The target is the ribonuclease VapC from Sphingomonas.

Target sequence: MTIVVDASVAIKFSVEELGSAAALELIRSEPALVAPDLILTEAANAYWAMVRTSRLLMVHAEANLEDLPRYFNRLYPTGTLIKAALTIAFQLRHPVYDCVYVALAEKLGCRLMTADRKFHAKACERYPVDLLPFETDGA

Starting minibinder sequence: MRRDVVIKTVPDAEAALRVVREVARERGLRPDPRALRRFAESPHSIEARSPDDPNITATVIFTGGGSPTGPRAIIFIDVRD

Backbone model:
Amino acid sequence: MTIVVDASVAIKFSVEELGSAAALELIRSEPALVAPDLILTEAANAYWAMVRTSRLLMVHAEANLEDLPRYFNRLYPTGTLIKAALTIAFQLRHPVYDCVYVALAEKLGCRLMTADRKFHAKACERYPVDLLPFETDGA
Amino acid sequence: MRRDVVIKTVPDAEAALRVVREVARERGLRPDPRALRRFAESPHSIEARSPDDPNITATVIFTGGGSPTGPRAIIFIDVRD
Repeated sequence: MTIVVDASVAIKFSVEELGSAAALELIRSEPALVAPDLILTEAANAYWAMVRTSRLLMVHAEANLEDLPRYFNRLYPTGTLIKAALTIAFQLRHPVYDCVYVALAEKLGCRLMTADRKFHAKACERYPVDLLPFETDGA
Repeated sequence: MRRDVVIKTVPDAEAALRVVREVARERGLRPDPRALRRFAESPHSIEARSPDDPNITATVIFTGGGSPTGPRAIIFIDVRD
């Protein structure tokens, strides 16, 4: 089974935060994990922000970014997805960055797993987007 | 391509390295000695290859510090057709 993940999920593989156990369970289910190579840029920015707020050491951010491609069976060129992503962005009235992941999921005939609840709520009716299952505030 | 996954909670990088050697032995893989040395000195990830079958590789990631369940060794064993 192939699944696309975005940066909101991938960061949870290496940095402990809410939902990390669910992200590891996803890996344990042995899917073919894929993403657009945009994920590297988005993860780098997230690590940069964590270092600036003292949540992550710079050496660990560098190691996490170096390791990130190793989680994926394949990273796809973002440039090949942009036209489809722009169409999705207009349909959803949403910035194109998240829509690149949706475009890949549609191209491959598989689903996108995201940890972004707002994006999932906006996209799930029209597009193959699932929410990473972890603790909610509705207990 | 086919990928098998092994995830173990381990107390430190030394324990992760023991898991790597154990899994490699069980699967007939021989980690590159240079990669093992780099891992021991600066643990984060390592690649191992089968000496007998170039289509079989393993990737080991040591990560997850600060986790409630502790650091982890995540091992991907890839078989290319």

Every structure and outcome here reflects how a prediction model sees the interface, and none comes from an experiment.

The first variant makes the replacement I61W in the binder, and predicted affinity decreases sharply. On strand 3, I61 rests against the target's D67, R70 and Y71. With tryptophan there, the model cannot place the binder reliably, which suggests that the double ring is too large for this space. The starting design remains the parent sequence.

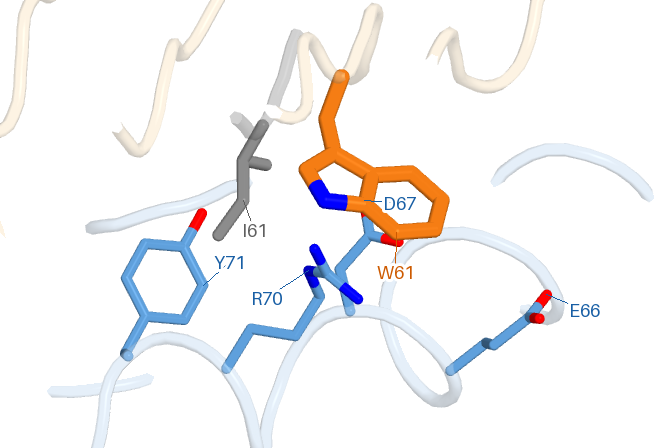
I61W beside the target's E66, D67, R70 and Y71, with the old side chain in gray, the new one in orange and target residues in blue. Each close-up shows one of several predicted models, with close polar atoms joined by dashes; the text goes by what most predictions agree on, which may be fewer bonds.

G65L+P68D+G70D is predicted to improve binding. All three replacements lie in the loop between strands 3 and 4. G65 only grazes the target's E16, whereas L65 lies against the target's H60. D68 gives up the proline's contact with target E16, and position 70 has no stable partner before or after. The leucine's added nonpolar surface may help, but its effect cannot be separated from the others. This variant becomes the parent sequence.

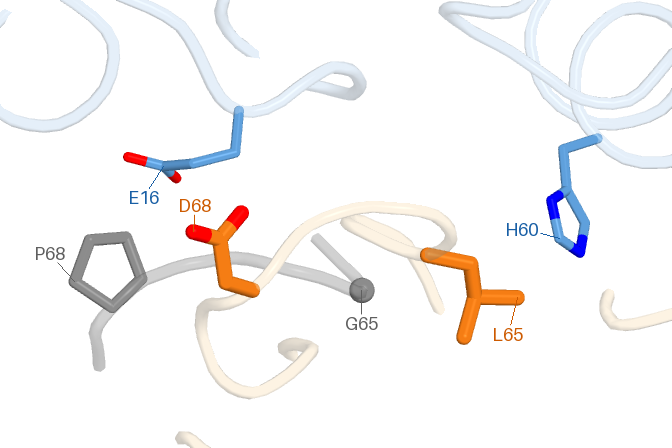
G65L and P68D, with the target's E16 and H60.

With I61D+G64Q+T69R, the design is far less likely to bind, by the model. In the parent, G64 forms a backbone hydrogen bond with the target's S14, and T69 meets the target's E16. The variant has no dependable placement. Putting a negative charge at binder position 61, beside the target's D67, is a plausible cause, though the loop replacements may contribute.

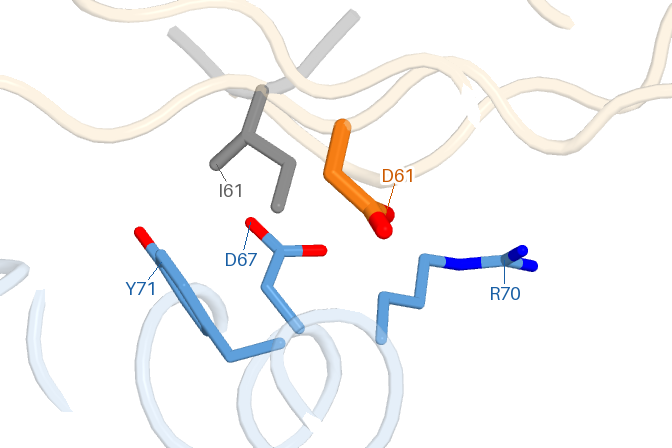
I61D laid onto the earlier design's pose, with the target's D67, R70 and Y71.

Next comes S67T, and predicted affinity increases. The loop serine lies against the target's E16, while the threonine only brushes the target's H60. Elsewhere, binder S45 gains a backbone hydrogen bond to target D67, binder I74 reaches target L24, and binder L65 loses its packing against target H60. The branched threonine may shape the loop and so adjust how the whole binder sits. S67T joins the parent sequence.

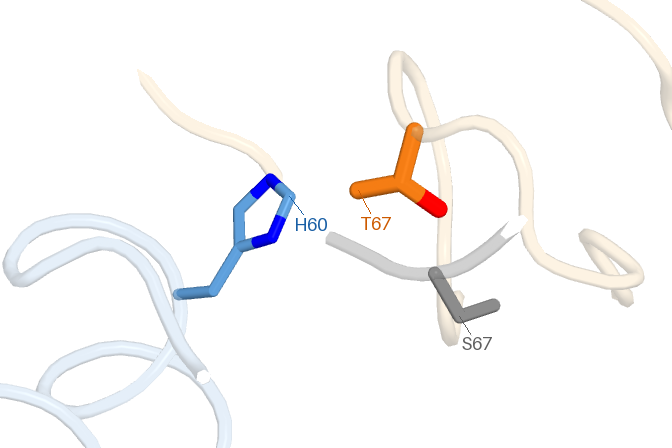
S67T near the target's H60, with the old binder laid onto the new pose.

The A24I variant is predicted to bind much more weakly. This position on helix 1 makes no lasting target contact with either side chain, so any effect is presumably indirect, perhaps through crowding within the binder. Some hydrogen bonds appear elsewhere, but binder R38 loses its salt bridge to target E66, and binder P43 leaves target H60.

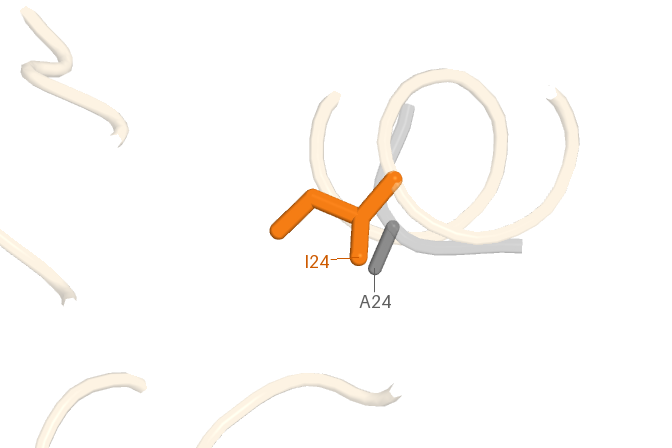
A24I, with the old binder laid onto the new pose and no target residue close enough to draw.

For R21F+P43G+T69G, predicted affinity is lower. Position 21 on helix 1 stays out of the interface, and G69 keeps only a trace of the threonine's contact with target E16. The loop residue P43 lies against the target's V59, H60 and A63, contacts that glycine loses. Removing a rigid, nonpolar ring is a reasonable explanation, although this variant does not isolate it.

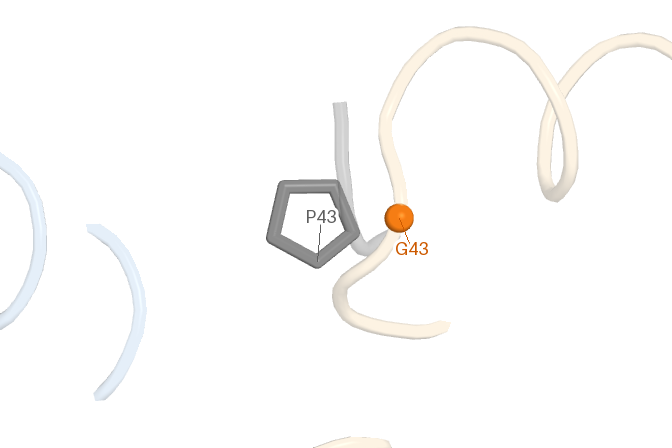
P43G, with the old binder laid onto the new pose and no target residue within drawing range.

R38V+P43Q+I74V is predicted to impair binding severely. Valine on helix 2 cannot form the salt bridge of R38 to the target's E66, and Q43 loses the proline's contacts. On strand 4, I74 touches the target's L24 and Y71, but the shorter valine hardly reaches that tyrosine. Each replacement removes something, so the cost may be shared.

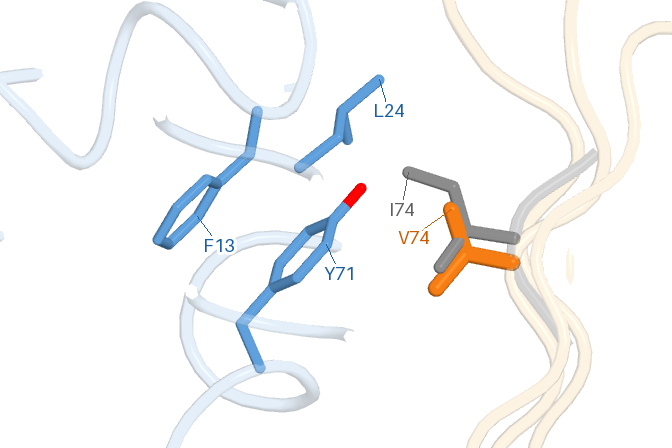
I74V, with the target's F13, L24 and Y71.

With R72N alone, predicted affinity is much lower. R72, on strand 4, forms a salt bridge with the target's E16 and leans on the target's L24. Asparagine is short and neutral, and retains only a faint touch on that leucine. Arginine probably suits this site because it combines a long, partly nonpolar stem with a charged tip.

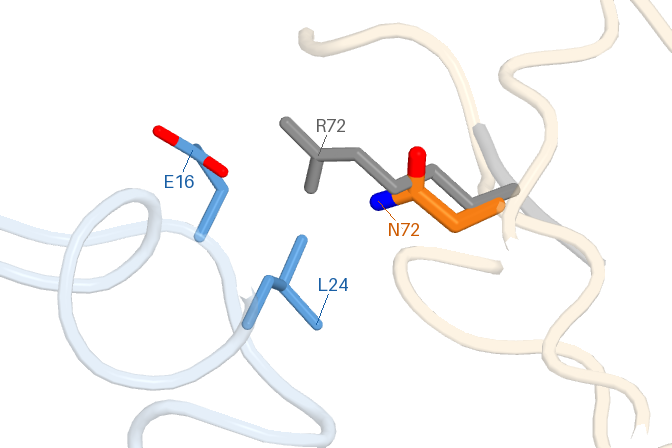
R72N, with the target's E16 and L24.

P43H makes the design less likely to bind, by the model. The proline's contacts with the target's V59, H60 and A63 disappear, and histidine establishes none of its own. Since this is the only replacement, proline itself appears useful, through its fit against the target helix, its restraint of the loop, or both.

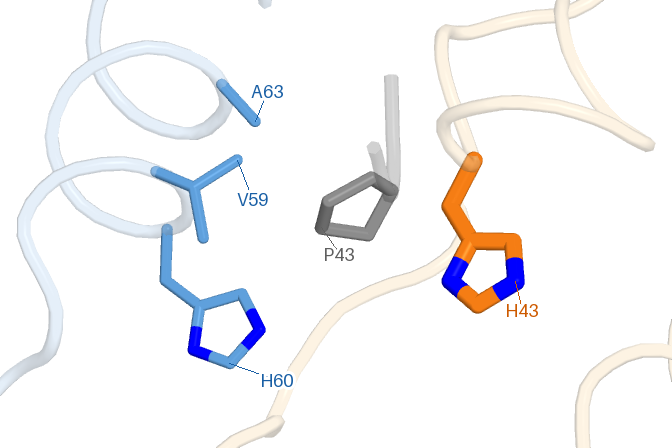
P43H, with the target's V59, H60 and A63.

After P43L+S45I+L65P, predicted affinity decreases greatly, and the model finds no convincing arrangement for the complex. In the parent, the loop residue S45 hydrogen-bonds to the target's D67 and R70, and the L65 backbone bonds to the target's H60. Isoleucine has no hydroxyl, proline restricts the backbone at 65, and the ring at 43 is gone. Any of these could disturb the interface.

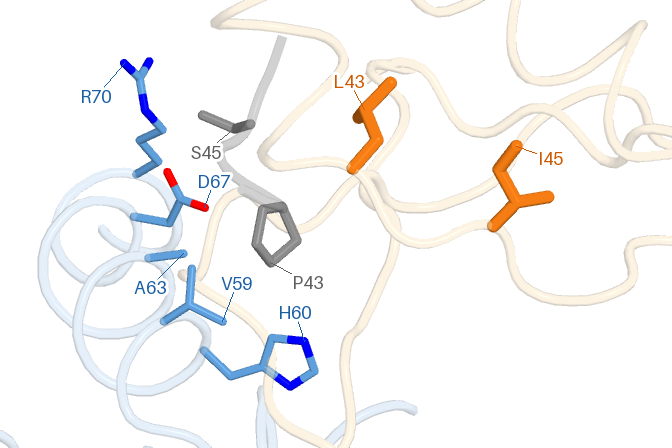
S45I and P43L laid onto the earlier design's pose, with the target's V59, H60, A63, D67 and R70.

The R38Y variant is predicted to bind more weakly. Tyrosine loses the salt bridge to the target's E66 and finds no other partner. Binder P43 also leaves target H60, while binder H44 loses its contact with target A63 and its hydrogen bond to target E66. The charge pair may help hold this whole edge of the interface in place.

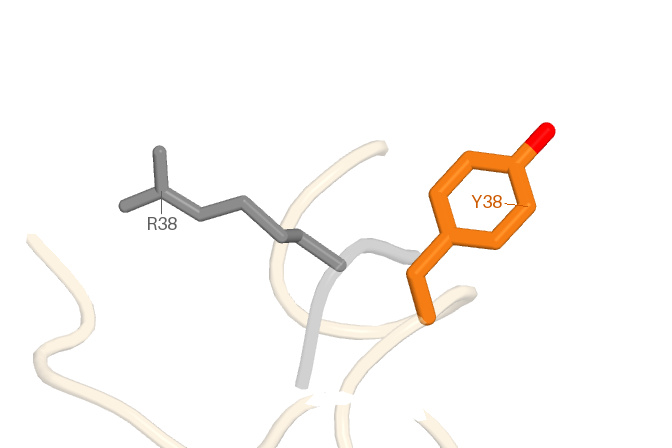
R38Y, with the old binder laid onto the new pose and no target residue near enough to show.

For T63E+L65G+R72T, predicted affinity is far lower. On strand 3, T63 sits against the target's S14. Glutamate adds hydrogen bonds to that serine and to target Y71, but brings negative charge close to target D67. Meanwhile, G65 loses the backbone bond to target H60, and T72 loses the salt bridge to target E16 and most of the contact with target L24. The new bonds apparently cannot offset the repulsion and these losses.

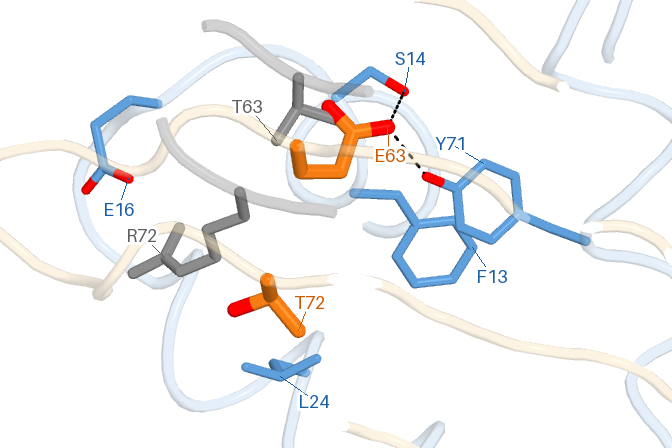
T63E and R72T, with the target's F13, S14, E16, L24 and Y71.

The D4K+A48L+T69G variant is predicted to bind more tightly. On strand 1, D4 has no stable partner, while K4 just reaches the target's E30, a more suitable pairing of charges. Position 48 on strand 2 stays out of contact, and G69 gives up the threonine's contact with target E16. Binder H44 and I74 also lose some packing, so the contacts do not readily explain the gain. All three replacements enter the parent sequence.

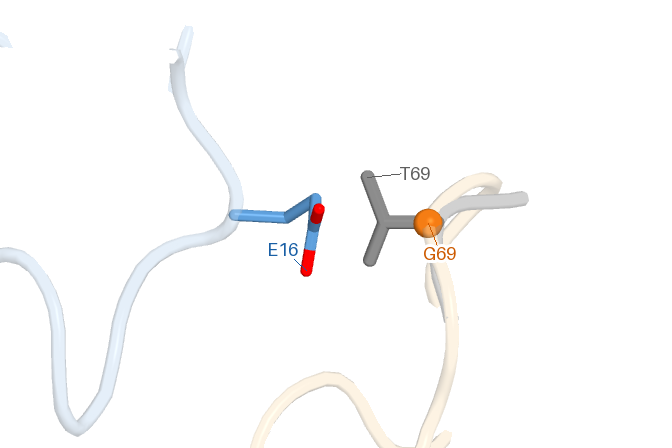
T69G, with the target's E16.

L65N is predicted to impair binding. The L65 backbone hydrogen-bonds to the target's H60, whereas asparagine only skims that residue. Because the lost bond belongs to the backbone, leucine may matter through the loop shape it encourages. New packing by binder H44 and T67 evidently does not compensate.

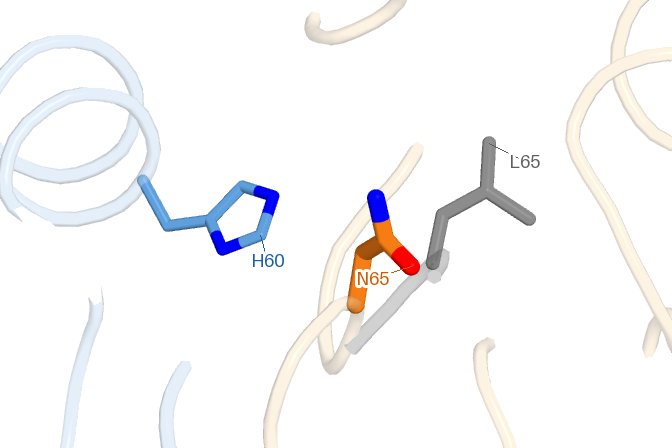
L65N, with the target's H60.

With V5I+P43S+S45T, the design is much less likely to bind, by the model. On strand 1, I5 preserves the valine's contacts with the target's I27 and E30. However, S43 leaves target H60, and T45 still touches target R70 but no longer hydrogen-bonds to it. Binder R38 loses its salt bridge, and binder F76 parts from target I27. Even conservative replacements may shift their neighbours, though losing the proline could contribute too.

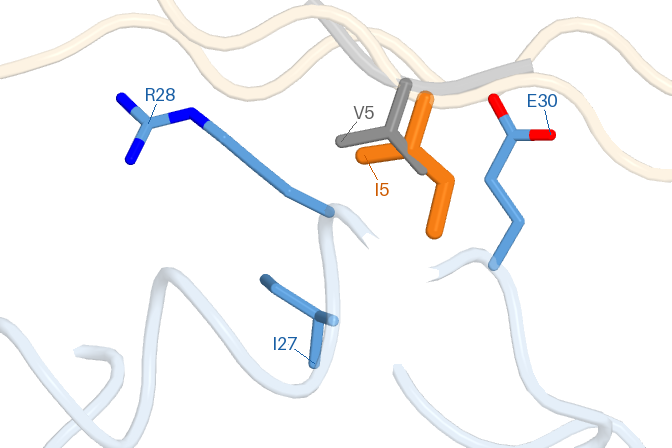
V5I, with the target's I27, R28 and E30.

For K4V+P43D+R72A, predicted affinity decreases steeply. Position 4 remains at the fringe of the target's E30. D43 loses the proline's contact with target H60, A72 no longer reaches target L24, and the binder's R38 salt bridge disappears. This agrees with the earlier replacements of P43 and R72.

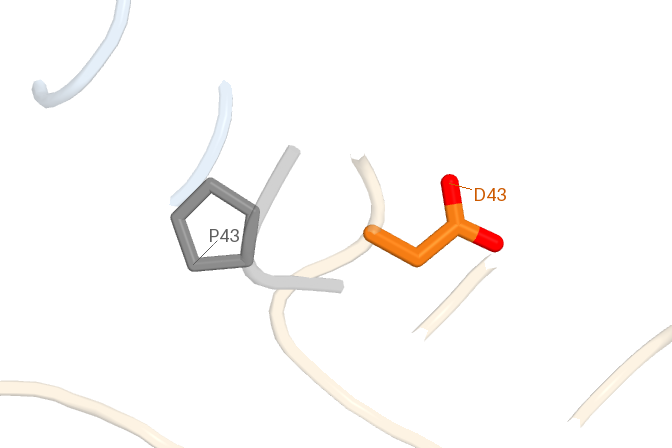
P43D, with the old binder laid onto the new pose and no target residue close enough to draw.

K4E+T63Y+L65N is predicted to impair binding strongly. E4 puts an acid near the target's E30, and N65 again loses the backbone bond to target H60. Y63 keeps the contact with target S14 and adds one with target F13, while binder R38 loses its salt bridge. L65N alone costs less, so K4E, T63Y or both probably add to the penalty.

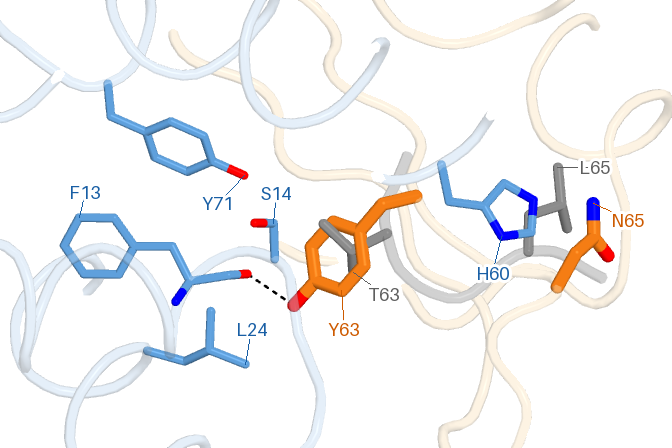
T63Y and L65N, with the target's F13, S14, L24, H60 and Y71.

With I7Y, predicted affinity is much lower. On strand 1, I7 lies against the target's L24 and R28. Tyrosine keeps those contacts and adds a hydrogen bond to the backbone of that leucine. The contacts do not explain the result, although the larger ring may be awkward to accommodate.

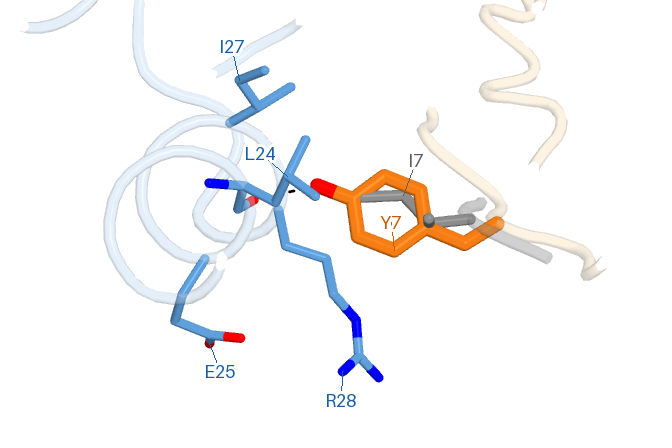
I7Y, with the target's L24, E25, I27 and R28.

The H44E+E47H+G64L variant is predicted to bind more weakly. H44 lightly touches the target's A63 and E66, and E44 places a like charge beside that glutamate. On strand 2, H47 exchanges a salt bridge with target R70 for a hydrogen bond, and binder R38 loses its salt bridge too. L64 gains packing against the target's S14, V15 and E16, but the poorer charge matching seems to outweigh it.

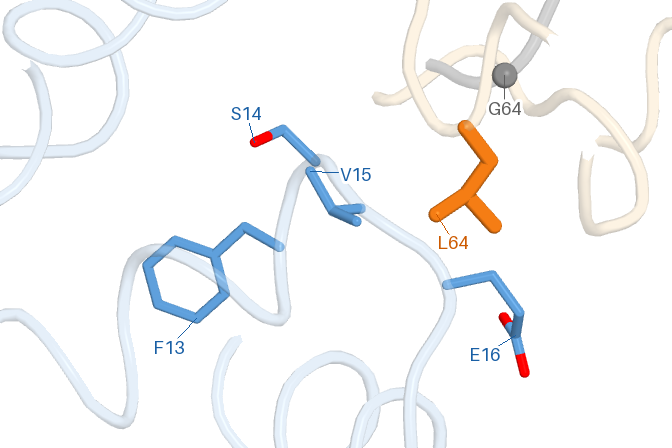
G64L, with the target's F13, S14, V15 and E16.

The best design overall carries D4K+A48L+G65L+S67T+P68D+T69G+G70D. Its predicted affinity is far higher than that of the starting design, and the model is confident in its interface.

Final sequence: MRRKVVIKTVPDAEAALRVVREVARERGLRPDPRALRRFAESPHSIELRSPDDPNITATVIFTGLGTDGDPRAIIFIDVRD

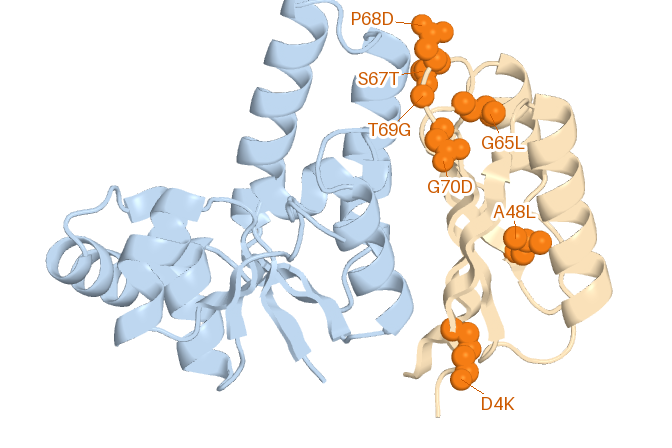
The final complex, with the target in pale blue, the binder in pale orange and side chains that differ from the start as orange spheres.

The predictions favor a binder whose strands lay nonpolar side chains over the target's L24, I27 and Y71. Binder V5, I7, I61, I74 and F76 supply this surface, helped by the long arginine at 72. Isoleucine is preferred to the large aromatics tried at 7 and 61. Around this patch, the favored residues match the target's polar groups: binder R38 pairs with target E66, binder E47 pairs with target R70, and the small hydroxyl of binder S45 bonds to target D67 and R70. Of these three binder positions, only 38 is tested alone.

In the binder's loops, the predictions favor proline at 43, leucine at 65 and threonine at 67, all near the target's H60. They disfavor shortening binder R72 or replacing binder A24 with the bulkier isoleucine, and the combined variants suggest keeping acids away from the target's E30, E66 and D67. Added contacts are a poor guide by themselves, since several variants gain packing or hydrogen bonds and are still predicted to bind more weakly.